Researcher: The target is arginine--tRNA ligase from Eubacteriales: MKTPGKVKLFLLTEKEETDLIGMLAAFPEEIRTAALTYDPSRITRYAIDLASCFHKFYNAHRVNCEDHALRDARVVLCNCVRIVIQNALTVLSVTAPERM

The starting antibody Fv, numbered sequentially along each chain, is: VH: DVQLQESGPSLVKPSQTLSLTCSVTGDSSTSGQVSWIRKFPGNRLEYMGYVNVAGDTNYNPSLKSRISITRDTSKNQYYLDLNSVTTEDTATYYCANQGYKYWGQGTLVTVSA VL: DIVLTQSPATLSVTPGNSVSLSCRASQSVYITVHWYQQKSHESPRLLIKYTKTLLSGIPSRFSGSGSGTDFTLSINSVETEDFGMYFCQQISELPLTFGGGTKLEIK

Modelled complex:
Amino acid sequence: MKTPGKVKLFLLTEKEETDLIGMLAAFPEEIRTAALTYDPSRITRYAIDLASCFHKFYNAHRVNCEDHALRDARVVLCNCVRIVIQNALTVLSVTAPERM
Amino acid sequence: DVQLQESGPSLVKPSQTLSLTCSVTGDSSTSGQVSWIRKFPGNRLEYMGYVNVAGDTNYNPSLKSRISITRDTSKNQYYLDLNSVTTEDTATYYCANQGYKYWGQGTLVTVSA
Amino acid sequence: DIVLTQSPATLSVTPGNSVSLSCRASQSVYITVHWYQQKSHESPRLLIKYTKTLLSGIPSRFSGSGSGTDFTLSINSVETEDFGMYFCQQISELPLTFGGGTKLEIK
Repeated sequence: MKTPGKVKLFLLTEKEETDLIGMLAAFPEEIRTAALTYDPSRITRYAIDLASCFHKFYNAHRVNCEDHALRDARVVLCNCVRIVIQNALTVLSVTAPERM
Repeated sequence: DVQLQESGPSLVKPSQTLSLTCSVTGDSSTSGQVSWIRKFPGNRLEYMGYVNVAGDTNYNPSLKSRISITRDTSKNQYYLDLNSVTTEDTATYYCANQGYKYWGQGTLVTVSA
Repeated sequence: DIVLTQSPATLSVTPGNSVSLSCRASQSVYITVHWYQQKSHESPRLLIKYTKTLLSGIPSRFSGSGSGTDFTLSINSVETEDFGMYFCQQISELPLTFGGGTKLEIK
């Protein structure tokens, strides 16, 4: 039976990939904790850490690799990282006072 | 630098549930993901299932609803339950990371009356 | 389920000679095949991922090739520590499946 082009996320098993997936999965709890503790610096630290994990992934692996199914999965991973970083920065810009 | 180790009973009676634990130590980068594989007498390997870092599971259809893979990430432990075993479930059971680079030593489980 | 057929079942070789082990898939798996070595009383050891990518620490005498349905593990100049079982695995479709293995033994 032919697969209709679904992305095979189970292929993302390298250390740098699983680290990123783990960080992405932690984002909702980081937002909740930052709100409960009135500590937006948690979101800043999270965004820096996520970007660091992404750089490790990018330096260690080729997104445009020979296996098209792995390539497609890696593209989804990269897009998720971009979206979460954008969301984190949006939260920070909403909470950052402009004075002086 | 990751170490995996299987533990549990070596003898299980037919119709009972086989329960195994995979304990993971070392590099925390593999935390939250484990696959279970078994090797039958005669050297046939069978993928049983996985739980990934996001908590999603996948099970081999050959095991249908008999299998359950769960985890306790605070203890870095992963659990295999296989219900309603028969003598055909006699095998060496391995846990491995989902990329299959790191494997436990394996534990032989015999199903016998 | 994708069936992987390994041949030969047993391969006898004198150390120093080269060998090739075959893995044939029942349908195309593109390049999504891993190779393992398993010695007596040990766990499987991943040698090659994605047909040809050698894992760190694996001797360069090991190499892999193929695509689609036909895959080969080659060992150039077999050494005594290479004897044991070899398995292929496809990771293209769930459930993941393994070949039946090839036993590499001393001639």

Modeller: Every structure here is predicted, and the verdicts on binding are computed from those structures rather than measured.

Researcher: What happens with light-chain Leu96 to Phe, in CDR-L3?

Modeller: It is predicted to be deleterious, so Leu stays. Leu96 only grazes the target's Phe10, and with Phe the antibody cannot be placed reliably on the target. The larger ring may not fit, but there are no dependable contacts to confirm that.

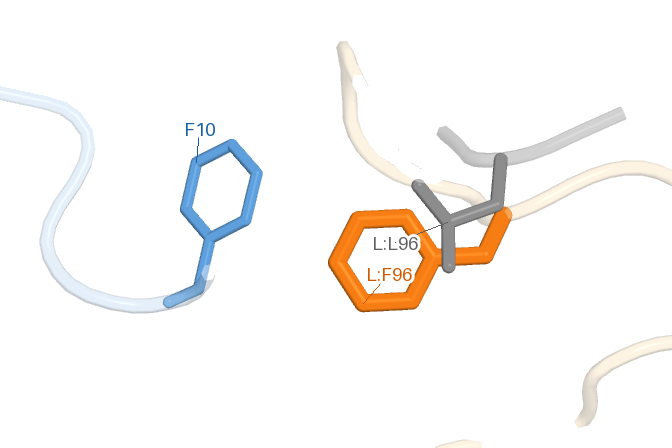
Light-chain Leu96 to Phe near target Phe10, with the old side chain gray, the new one orange and target residues blue. In every panel, a dashed line is a polar contact in that particular model; a bond that most other predictions lack is treated as absent in the text.

Researcher: And light-chain Lys49 to Ser, in the framework?

Modeller: That is a predicted loss, and the reference remains the starting design. Lys49 forms a salt bridge with the target's Glu14, which a short, uncharged Ser cannot do. Losing that pairing is a plausible cause, though the variant's binding geometry is uncertain.

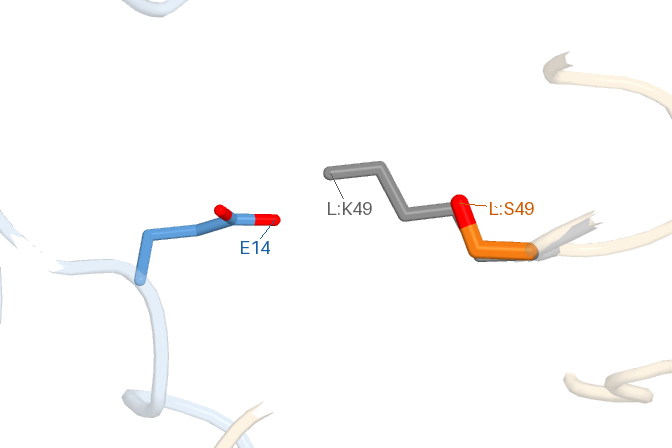
Light-chain Lys49 to Ser near target Glu14, with the variant laid onto the earlier design's pose.

Researcher: How does light-chain Tyr50 to Lys fare, in CDR-L2?

Modeller: It is predicted to be neutral and is not kept. Tyr50 lies against the target's Asp67 and Leu70, whereas Lys pairs with target Glu14 but sits near the like charge of target Arg74. The pose shifts too: among other changes, heavy-chain Gln98 loses its hydrogen bond to the backbone of target Phe10 and meets target Thr18. The gains and losses may cancel.

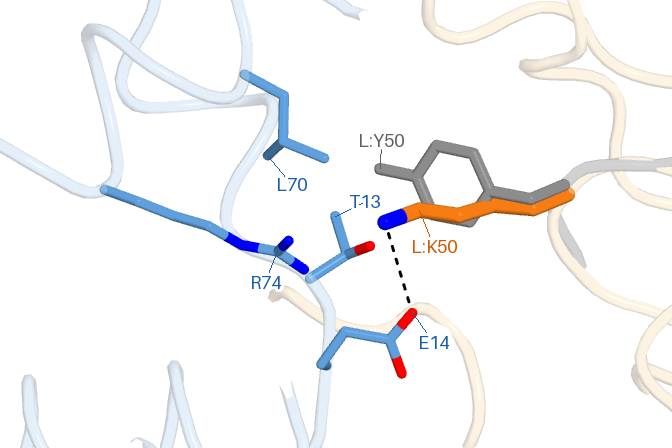
Light-chain Tyr50 to Lys among target Thr13, Glu14, Leu70 and Arg74, with the old binder laid onto the new pose.

Researcher: What about light-chain Glu93 to Asp, in CDR-L3?

Modeller: Predicted binding is about the same, so Glu stays. Both acids form a salt bridge with the target's Lys8, and a few heavy-chain contacts rearrange. The charge pairing appears to tolerate a shorter side chain.

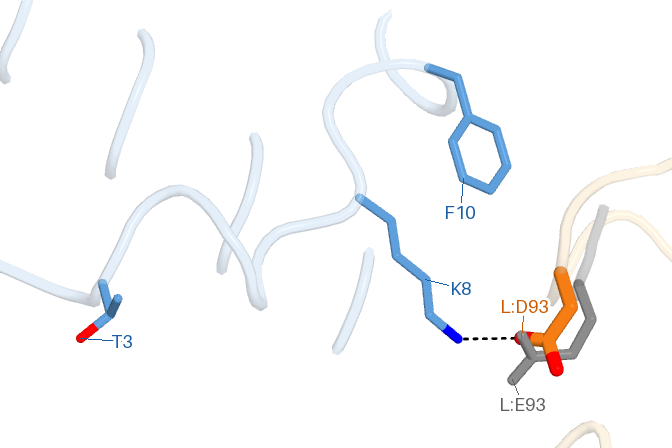
Light-chain Glu93 to Asp, with target Thr3, Lys8 and Phe10.

Researcher: This round takes light-chain Thr32 to Ser, in CDR-L1. What is the result?

Modeller: It is predicted to be beneficial and becomes the reference. Ser keeps the hydrogen bond that Thr makes to the target's Asp67. Elsewhere, heavy-chain Gln98 trades its contacts with target Phe10 and Thr13 for target Lys15, while heavy-chain Ser29 loosens against that lysine. Removing the methyl group may let the interface settle differently, but the contacts do not clearly explain the gain.

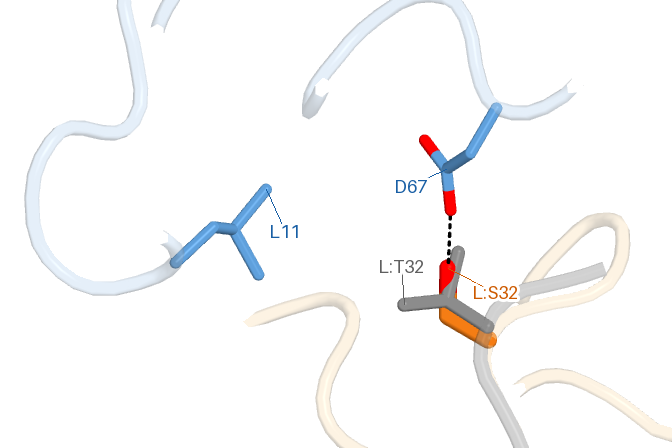
Light-chain Thr32 to Ser, with target Leu11 and Asp67.

Researcher: What does heavy-chain Ser29 to Gly do, in CDR-H1?

Modeller: The replacement is predicted to be neutral, and Ser remains. In this reference Ser29 only brushes the target's Lys15, and Gly makes no consistent contact, so there seems to be little to lose.

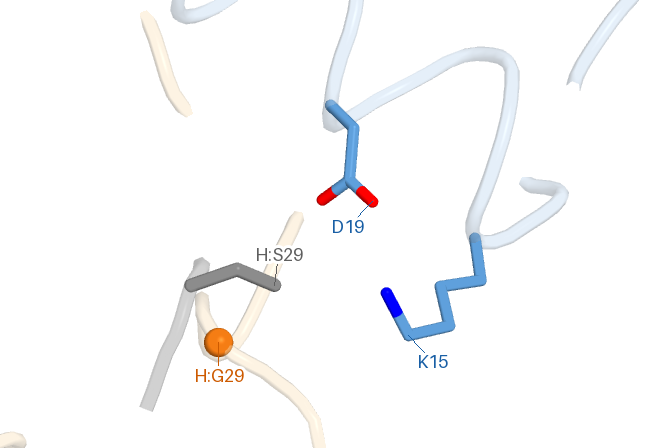
Heavy-chain Ser29 to Gly, with target Lys15 and Asp19.

Researcher: And heavy-chain Ala54 to Leu, in CDR-H2?

Modeller: That is a large predicted gain, and it joins light-chain Ser32 in the reference. Ala has no lasting contact with the target, while Leu reaches Ile21 on a target helix. The longer, branched side chain probably covers a hydrophobic surface that Ala leaves exposed to water.

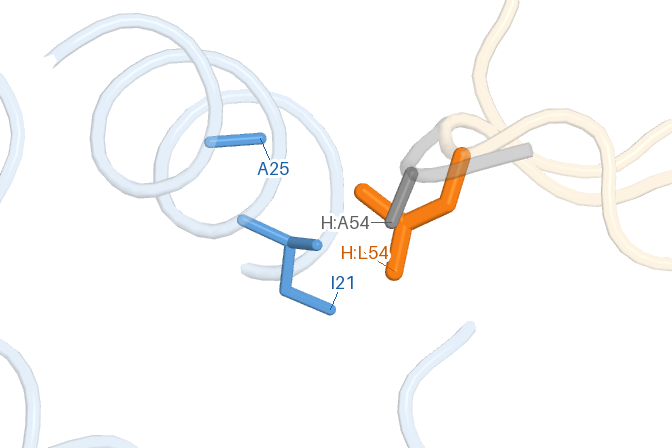
Heavy-chain Ala54 to Leu, with target Ile21 and Ala25.

Researcher: In the same loop, how does heavy-chain Tyr50 to Phe compare?

Modeller: It is predicted to bind about as well, and the reference keeps Tyr. Either ring rests against the target's Phe10. Since the two differ only by a hydroxyl, that group appears to contribute little.

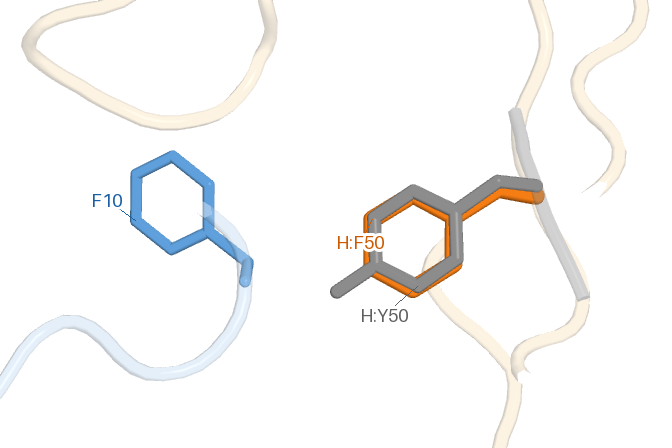
Heavy-chain Tyr50 to Phe, with target Phe10.

Researcher: What comes of heavy-chain Gln98 to Tyr, in CDR-H3?

Modeller: This variant is predicted to bind better and becomes the reference. Both residues lie against the target's Lys15, but a ring may offer a broader surface to the lysine's hydrocarbon stem. Heavy-chain Ser29 also gains a hydrogen bond to target Asp19, and heavy-chain Val53 gains contact with target Thr18, so some of the benefit may be indirect.

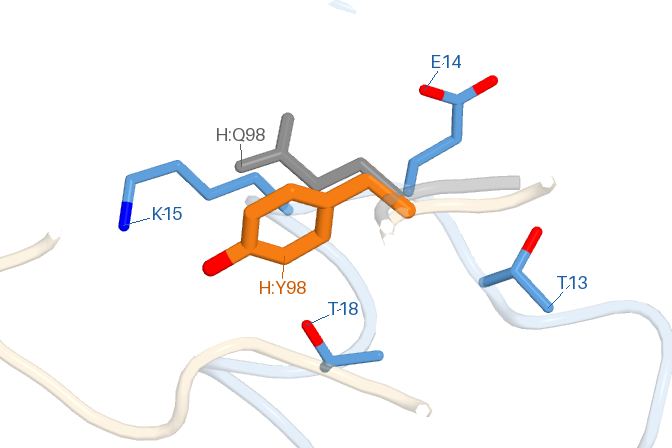
Heavy-chain Gln98 to Tyr, with target Thr13, Glu14, Lys15 and Thr18.

Researcher: What about light-chain Ile31 to Thr, in CDR-L1?

Modeller: The prediction is neutral, so Ile stays. Ile31 nestles against the target's Glu66 and Asp67, while Thr hydrogen-bonds to that Asp67. Elsewhere, light-chain Ser92 gains a hydrogen bond to target Lys8, heavy-chain Thr30 takes over from its neighbour Ser29 at target Asp19, and heavy-chain Asp27 loses a salt bridge with target Lys15. It looks like an even exchange.

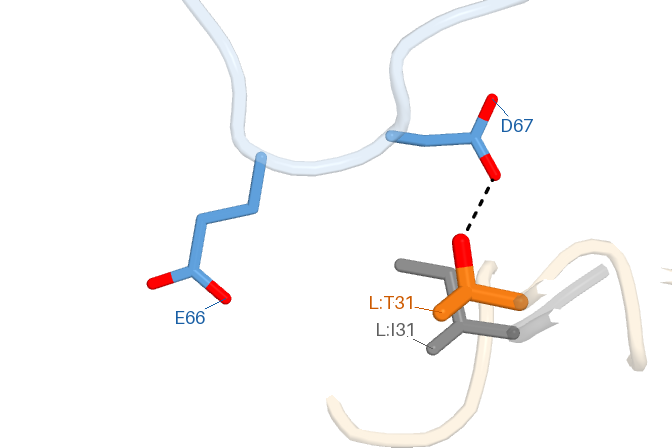
Light-chain Ile31 to Thr, with target Glu66 and Asp67.

Researcher: This round has heavy-chain Gly32 to Asn, in CDR-H1. How does it fare?

Modeller: It is predicted to bind worse, and Gly is retained. Gly32 lightly touches the target's Thr18, whereas Asn finds no steady partner, although heavy-chain Ser28 gains a hydrogen bond to target Lys15. The loop may need glycine's small size or backbone freedom, but the contacts leave the cause open.

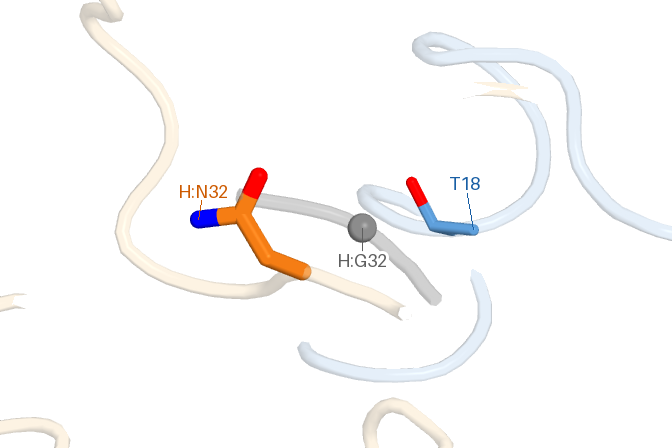
Heavy-chain Gly32 to Asn, with target Thr18.

Researcher: And heavy-chain Leu54 to Gly, in CDR-H2?

Modeller: The predicted loss is large, so Leu stays. Without a side chain, the position loses its contact with the target's Ile21. Both Ala and Gly fall well short of Leu, which suggests that this site needs enough nonpolar reach to meet the helix.

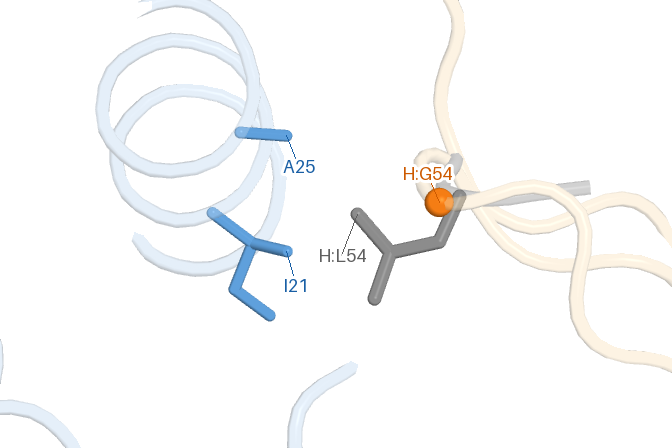
Heavy-chain Leu54 to Gly, with target Ile21 and Ala25.

Researcher: What happens with light-chain Leu94 to Phe, in CDR-L3?

Modeller: It is predicted to be strongly deleterious and is dropped. Leu94 sits against the target's Phe10, but the new ring holds no stable contact. Heavy-chain Asp27 and Ser29 also lose their polar links to the target, and new hydrogen bonds from heavy-chain Thr30 and Gly99 apparently do not compensate. A rigid, flat ring may not fit where the branched Leu does.

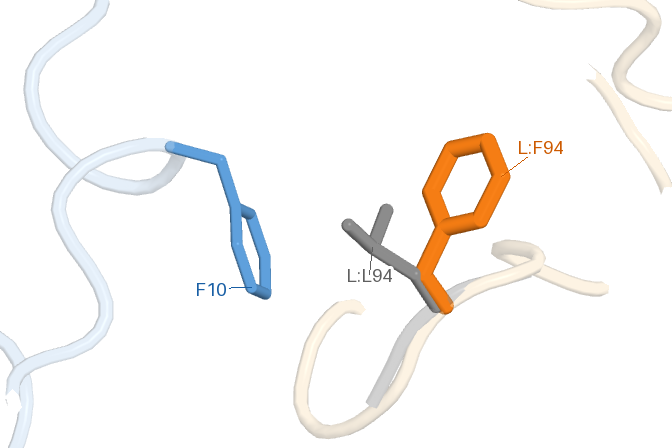
Light-chain Leu94 to Phe, with target Phe10.

Researcher: How about light-chain Tyr30 to Asp, in CDR-L1?

Modeller: Predicted binding hardly changes, and Tyr is kept. Tyr30 leans on the target's His68, while Asp brings a negative charge close to target Asp67. That would usually be unfavorable, so the contacts do not explain the result; perhaps water screens the charges.

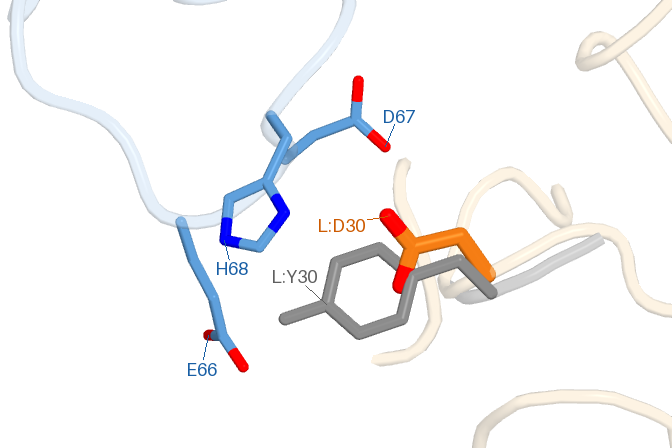
Light-chain Tyr30 to Asp, with target Glu66, Asp67 and His68.

Researcher: And heavy-chain Tyr50 to Asn, in CDR-H2?

Modeller: That variant is predicted to bind far worse, leaving the reference unchanged. The Tyr ring meets the target's Phe10, and the smaller, polar Asn makes no sustained contact. Since Phe is neutral at this position, the ring is probably what matters.

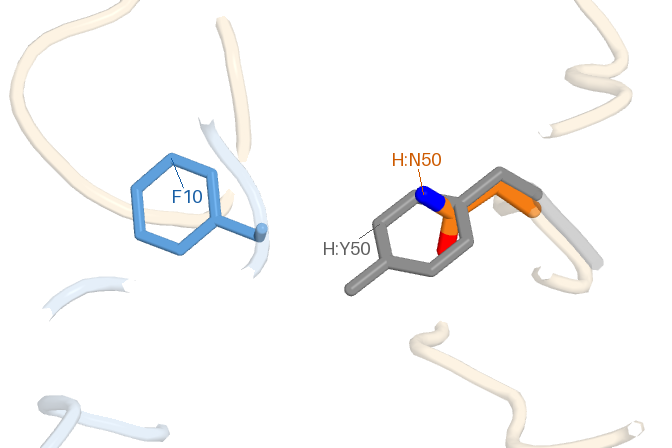
Heavy-chain Tyr50 to Asn, with target Phe10.

Researcher: Which design is best overall?

Modeller: The one combining light-chain Thr32 to Ser, heavy-chain Ala54 to Leu and heavy-chain Gln98 to Tyr. It is predicted to bind far better than the starting design, and its interface is modelled with confidence. Its sequence is: VH: DVQLQESGPSLVKPSQTLSLTCSVTGDSSTSGQVSWIRKFPGNRLEYMGYVNVLGDTNYNPSLKSRISITRDTSKNQYYLDLNSVTTEDTATYYCANYGYKYWGQGTLVTVSA VL: DIVLTQSPATLSVTPGNSVSLSCRASQSVYISVHWYQQKSHESPRLLIKYTKTLLSGIPSRFSGSGSGTDFTLSINSVETEDFGMYFCQQISELPLTFGGGTKLEIK

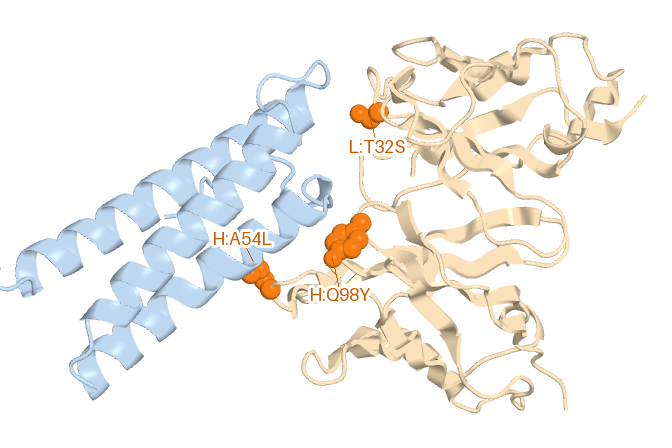
The whole final complex, with the target pale blue, the binder pale orange and the side chains that differ from the start as orange spheres.

Researcher: So what does this target want from a binder?

Modeller: The predictions most strongly favor well-fitted hydrophobic contact at two sites. For the target's Phe10, they favor an aromatic ring at heavy-chain position 50 and Leu at light-chain position 94. For the target's Ile21, they favor a nonpolar side chain with the reach of Leu at heavy-chain position 54, beside heavy-chain Val53. Heavy-chain Tyr98, against target Lys15, adds a further predicted gain.

Around those sites, the favored design has complementary polar groups. Light-chain Lys49 pairs with target Glu14, either acid at light-chain position 93 pairs with target Lys8, and Ser is preferred to Thr at light-chain position 32, facing target Asp67. Light-chain Lys52 also pairs with target Glu66, though no replacement tests its importance. Light-chain positions 30, 31 and 50 each tolerate the one alternative tried.

The predictions argue against small side chains at heavy-chain positions 50 and 54, and against giving up the charge of light-chain Lys49. They also disfavor Phe at light-chain positions 94 and 96 and Asn in place of heavy-chain Gly32, so added bulk seems to help only where it can settle against the target.